# Designing an antibody Fv against a putative bacterial hemoglobin

An aspartate projects from a helix of the target, a putative bacterial hemoglobin, and meets both chains of the starting antibody Fv. Every structure, gain, loss and neutral result described here is computed rather than measured.

Target sequence: MSLTNDQISLINQSFGLVRPIADDAAALFYRNLFEIDPSLRSLFKSDLKIQGRKLMAMLDAAVKGLNNPDKLVPVLQDLARRHVQYGVKTHHFSPVGNALLYTLAEGLGDKFTKEVKDAWIAVLHLVADVMKAEMKKQGCA

Starting design: VH: QVQLVQSGAEVKKPGASVKVSCKAFGYTKTPGSQHWVRQAPGQGLEWVGWIPKNDGFIRYAQKFQGRVTMTRDTSISTAYMELSRLRSDDTAVYYCARPPPLNRYAAFQYWGQGTMVTVSS VL: DIQMTQSPSSVSASVGDRVTIACQASQSVDEYVNWYQQRPGKAPQLLIYKASNLQSGVPSRFSGSGSGTDFTLTINSLQPEDFATYYCQQSLMRPYTFGGGTKLEIK

Numbering is sequential along each chain, and antibody residues are labelled heavy or light. That aspartate, target Asp24, initially forms a salt bridge with light Lys50, hydrogen-bonds to light Tyr32 and lies against heavy Tyr105. Elsewhere, light Arg94 pairs with target Glu35 and Glu106, while heavy Leu102 rests on target Leu17 and Leu108. Each candidate is made from and compared with the reference, the best design so far.

## 1. Heavy p.Arg59Leu

With heavy p.Arg59Leu in CDR-H2, the candidate ranks lower than the starting design. The arginine only grazes target Ile36, and the candidate cannot be placed reliably. So slight a contact does not explain the loss.

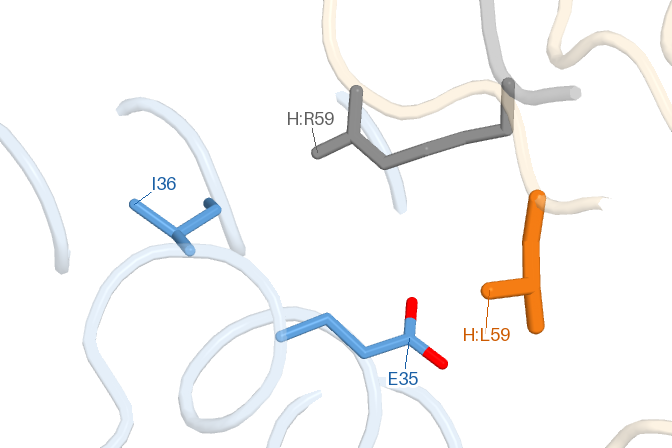
Heavy p.Arg59Leu is shown near target Glu35 and Ile36, with the old side chain gray, the new one orange and target residues blue. Here and below, any dashes link polar atoms that lie close in one sampled model; the description keeps to bonds found in a majority of the models.

## 2. Heavy p.Pro31Leu

Heavy p.Pro31Leu, in CDR-H1, improves the modelled interface, and this candidate becomes the reference. Proline and leucine alike merely brush target Asp110, but heavy Phe57 gains packing against target Asn32 and Glu35. The benefit may be indirect, arising from release of proline's backbone constraint.

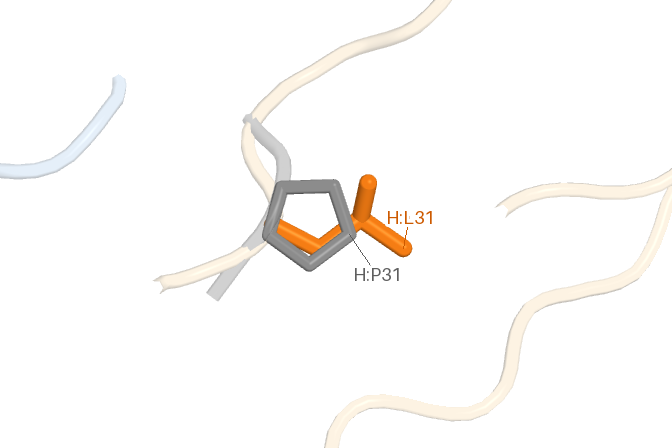
Heavy p.Pro31Leu appears with no target residue close enough to be drawn.

## 3. Light p.Glu31Ser, p.Ser91Asn and p.Arg94Tyr

Together, light p.Glu31Ser, p.Ser91Asn and p.Arg94Tyr are strongly disfavored by the calculation. In the reference, light Glu31 of CDR-L1 pairs with target Lys49. In CDR-L3, light Ser91 skims target Arg31, while light Arg94 hydrogen-bonds to target Asn32 and forms salt bridges with target Glu35 and Glu106. No dependable pose emerges. Removing complementary charges is a plausible cause, but this candidate isolates none of the changes.

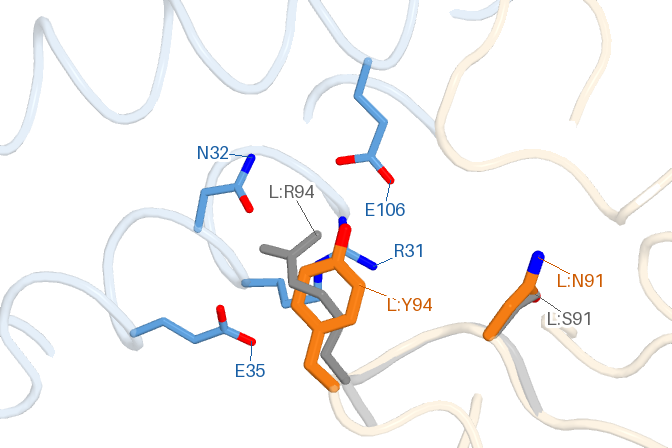
Light p.Arg94Tyr and p.Ser91Asn are laid onto the earlier pose beside target Arg31, Asn32, Glu35 and Glu106.

## 4. Heavy p.Phe57Tyr

The CDR-H2 change heavy p.Phe57Tyr underperforms in silico. The phenylalanine nestles among target Asn32, Glu35, Ile36 and Tyr102. Tyrosine adds only a hydroxyl, which may crowd this patch or be costly to bury, although its placement is uncertain.

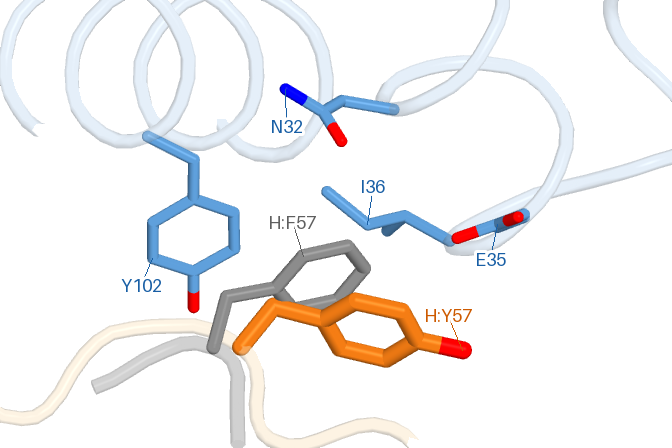
Target Asn32, Glu35, Ile36 and Tyr102 are drawn around heavy p.Phe57Tyr.

## 5. Light p.Arg94Tyr

With light p.Arg94Tyr alone, predicted affinity is far lower. The candidate has no reliable pose, and a bulky, neutral ring cannot reproduce arginine's salt bridges to target Glu35 and Glu106. This change could account for the result of candidate 3, though that does not show its companions to be harmless.

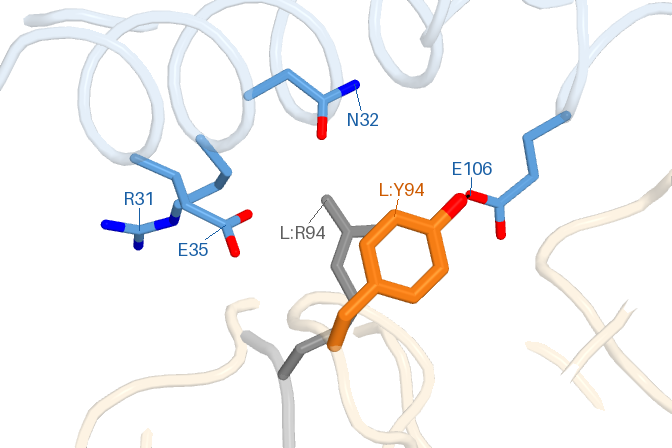
Light p.Arg94Tyr is shown with target Arg31, Asn32, Glu35 and Glu106.

## 6. Heavy p.Asn103Tyr

Heavy p.Asn103Tyr in CDR-H3 leaves the ranking essentially unchanged and is not retained. The asparagine has no consistent partner, whereas tyrosine reaches target Ile21. Light Arg94 also gains packing against target Arg31, but heavy Phe57 loses its contact with target Asn32. An added hydrophobic contact need not bring a net gain.

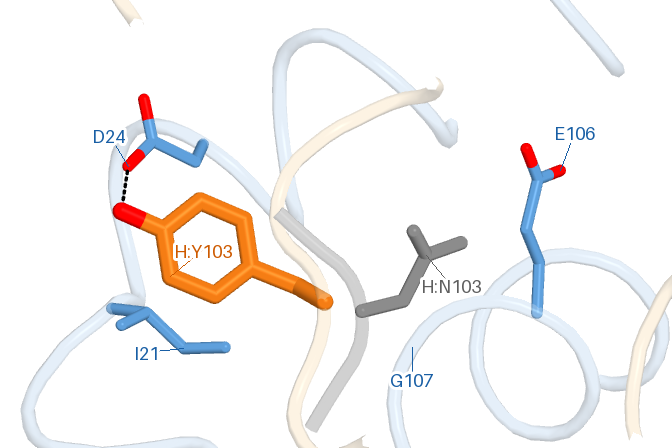
Heavy p.Asn103Tyr appears near target Ile21, Asp24, Glu106 and Gly107.

## 7. Heavy p.Arg59Tyr

The modelled interface deteriorates sharply with heavy p.Arg59Tyr. In the current reference, the arginine forms a salt bridge with target Glu35; the candidate's pose is unresolved. Both leucine and tyrosine fare worse here, suggesting that positive charge matters more than bulk.

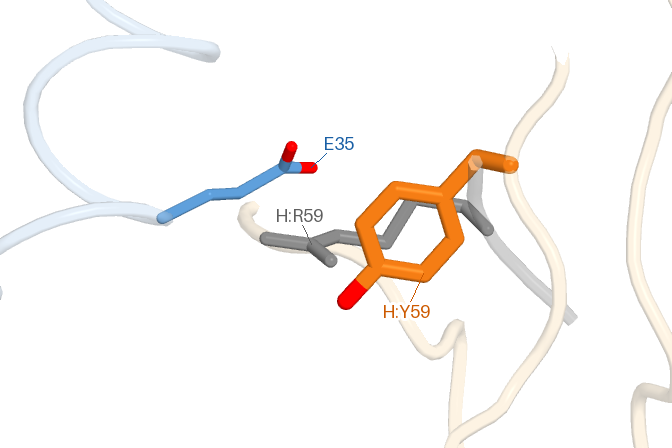
Heavy p.Arg59Tyr is shown beside target Glu35.

## 8. Heavy p.Asp55Tyr

The calculation disfavors heavy p.Asp55Tyr in CDR-H2. The aspartate makes no lasting contact with the target, and the tyrosine cannot be positioned with confidence. The contacts offer no explanation, though the ring may simply be too large.

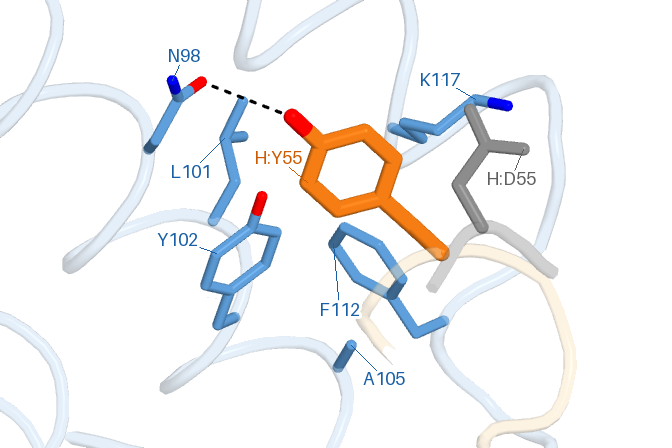
Heavy p.Asp55Tyr is drawn with target Leu101, Tyr102, Ala105, Phe112 and Lys117.

## 9. Heavy p.Trp50Tyr

Heavy p.Trp50Tyr, also in CDR-H2, lowers predicted affinity. Tryptophan lays its broad ring system against target Glu106. The smaller tyrosine may cover that side chain less well, but there is no trustworthy pose to confirm this.

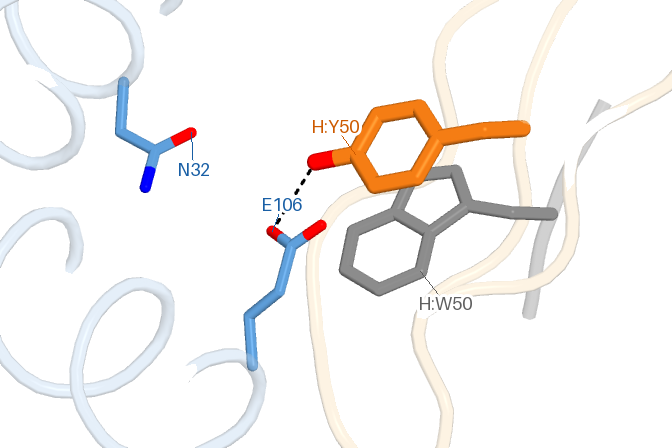
Target Asn32 and Glu106 accompany heavy p.Trp50Tyr.

## 10. Heavy p.Asp55Glu with light p.Met93Asp and p.Arg94Lys

Combining heavy p.Asp55Glu with light p.Met93Asp and p.Arg94Lys gives a candidate that ranks far lower. In the reference, heavy Asp55 lacks a steady partner and light Met93 just reaches target Arg31. Lysine keeps the charge of light Arg94 but may not span target Asn32, Glu35 and Glu106 as arginine does. With simultaneous changes and no settled pose, the cause remains open.

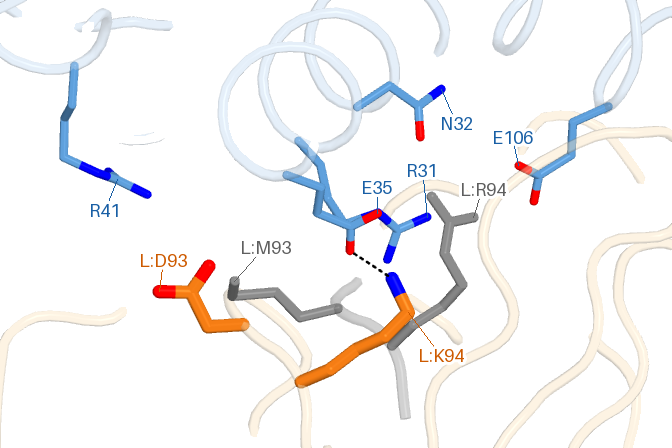
Light p.Arg94Lys and p.Met93Asp are shown with target Arg31, Asn32, Glu35, Arg41 and Glu106.

## 11. Heavy p.Leu31Ser and p.Lys53Ser with light p.Arg94His

A candidate carrying heavy p.Leu31Ser, heavy p.Lys53Ser and light p.Arg94His underperforms badly in silico. It replaces the leucine bordering target Asp110, shortens the lysine lying against target Gly109 and Asp110, and removes the arginine paired with target Glu35 and Glu106. Its own contacts cannot be assigned, and no single change can be blamed.

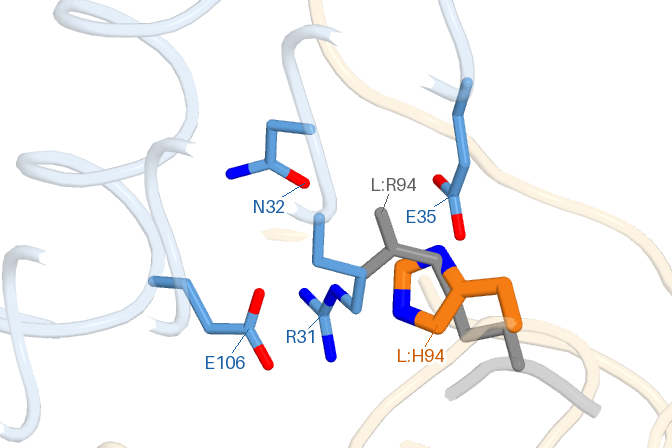
Light p.Arg94His appears among target Arg31, Asn32, Glu35 and Glu106.

## 12. Heavy p.Gly32Leu and p.Phe57Arg with light p.Arg94Tyr

Predicted affinity is much lower with heavy p.Gly32Leu, heavy p.Phe57Arg and light p.Arg94Tyr. The first adds bulk where glycine grazes target Asp110, and the second puts a charge where phenylalanine contacts target Ile36 and Tyr102. No convincing pose results. Because the light change is very costly alone, the heavy changes cannot be judged.

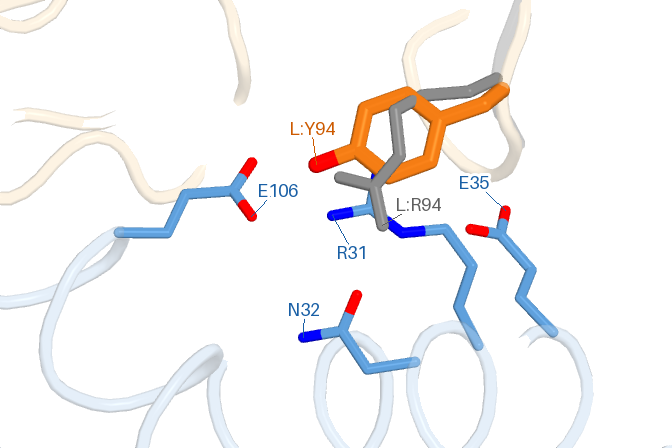
Light p.Arg94Tyr is superimposed on the earlier pose near target Arg31, Asn32, Glu35 and Glu106.

## 13. Heavy p.Asp55Val

Heavy p.Asp55Val is strongly favored by the calculation and enters the reference. Where aspartate has no stable contact, valine fits against target Tyr102 and Ala105. Nearby, heavy Lys53 gains a hydrogen bond to the backbone of target Asp110, and the backbone of heavy Asn54 gains one to target Lys117. Packing is lost between heavy Lys53 and target Gly109, and between heavy Phe57 and target Asn32.

Since tyrosine ranks lower at the same position, this patch seems to suit a compact hydrophobic side chain, which can bury surface without crowding the loop.

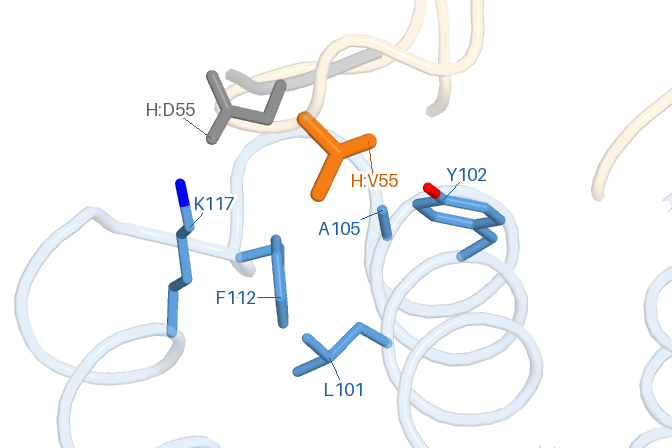
Heavy p.Asp55Val is shown with target Leu101, Tyr102, Ala105, Phe112 and Lys117.

## 14. Heavy p.Tyr105Ile with light p.Met93Tyr and p.Arg94His

With heavy p.Tyr105Ile, light p.Met93Tyr and light p.Arg94His, the candidate outperforms the reference in silico and replaces it. In CDR-H3, heavy Tyr105 contacts target Leu28 and Glu106, whereas isoleucine contacts target Asp24 and Leu28. Light Tyr93 packs against target Arg31, which methionine scarcely reaches.

Light His94 gives up arginine's salt bridges but hydrogen-bonds to target Arg31 and Glu35, perhaps also relieving repulsion between light Arg94 and target Arg31. The same histidine appears in the disfavored candidate 11, so its value may depend on context. Credit belongs to the combination.

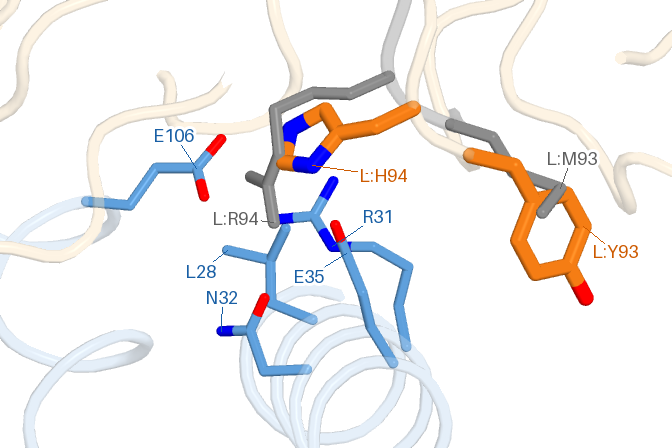
Light p.Arg94His and p.Met93Tyr are drawn with target Leu28, Arg31, Asn32, Glu35 and Glu106.

## 15. Heavy p.Leu102Lys

After heavy p.Leu102Lys in CDR-H3, the modelled interface deteriorates markedly. The leucine sits against target Leu17 and Leu108, while the lysine candidate finds no reliable placement. Burying a charge on this nonpolar surface probably costs hydration without supplying a compensating partner.

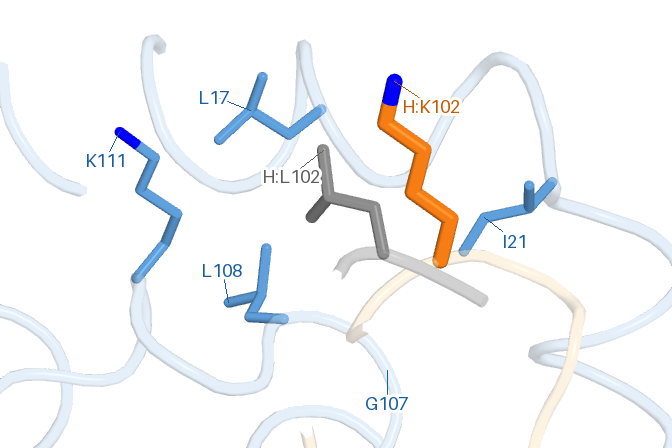
Heavy p.Leu102Lys is overlaid on the earlier pose beside target Leu17, Ile21, Gly107, Leu108 and Lys111.

## 16. Light p.Tyr32Phe

Light p.Tyr32Phe in CDR-L1 ranks lower. The ring still packs against target Asp24 and Ala27 and now reaches target Leu28, but the hydrogen bond to target Asp24 disappears. Heavy Ile105 also loses its packing on target Asp24 and Leu28. New packing apparently does not make up for what the hydroxyl provides.

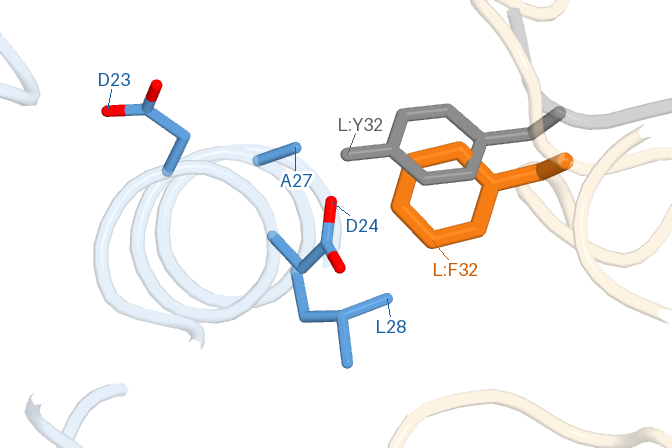
Light p.Tyr32Phe appears with target Asp23, Asp24, Ala27 and Leu28.

## 17. Light p.Lys50Asn

The calculation heavily disfavors light p.Lys50Asn in CDR-L2. Lysine forms a salt bridge with target Asp24, which the shorter, neutral asparagine cannot do. That loss is the likely cause, although the candidate's pose is uncertain.

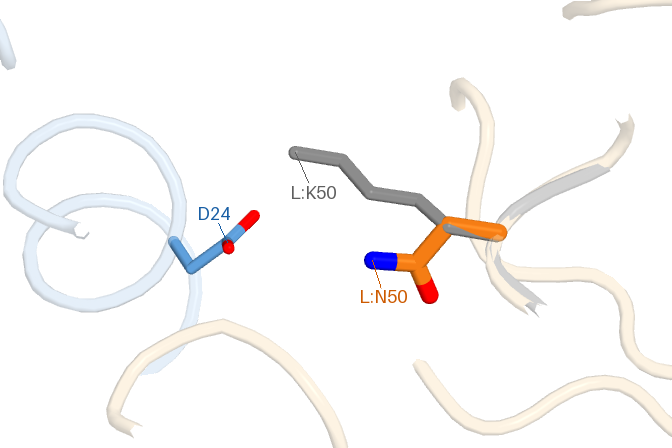
Light p.Lys50Asn is laid onto the earlier pose next to target Asp24.

## The resulting design and what the target wants

Candidate 14 is the best overall and ranks far above the start, with moderate confidence in its predicted interface. It carries heavy p.Pro31Leu, p.Asp55Val and p.Tyr105Ile, together with light p.Met93Tyr and p.Arg94His.

Final design: VH: QVQLVQSGAEVKKPGASVKVSCKAFGYTKTLGSQHWVRQAPGQGLEWVGWIPKNVGFIRYAQKFQGRVTMTRDTSISTAYMELSRLRSDDTAVYYCARPPPLNRIAAFQYWGQGTMVTVSS VL: DIQMTQSPSSVSASVGDRVTIACQASQSVDEYVNWYQQRPGKAPQLLIYKASNLQSGVPSRFSGSGSGTDFTLTINSLQPEDFATYYCQQSLYHPYTFGGGTKLEIK

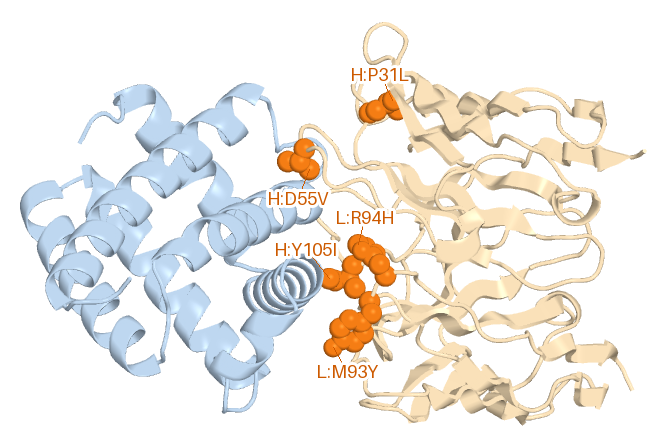
The whole final complex shows the target in pale blue and the binder in pale orange, with side chains that differ from the start as orange spheres.

The predictions favor complementary partners for the target's acidic residues: light Lys50 and the hydroxyl of light Tyr32 for target Asp24, and heavy Arg59 for target Glu35. On the nonpolar patches they favor aliphatic side chains, with heavy Val55 against target Tyr102, Ala105 and Phe112, and heavy Leu102 against target Leu17 and Leu108. Heavy Trp50 and Phe57 supply aromatic packing, and heavy Leu31 appears to help indirectly.

At light position 94, the calculations prefer a side chain that joins the polar network around target Glu35: arginine, or histidine when accompanied by light Tyr93 and heavy Ile105. They argue against tyrosine at light position 94 or heavy positions 50, 55, 57 and 59, against lysine at heavy position 102, and against removing the positive charge from light Lys50 or heavy Arg59.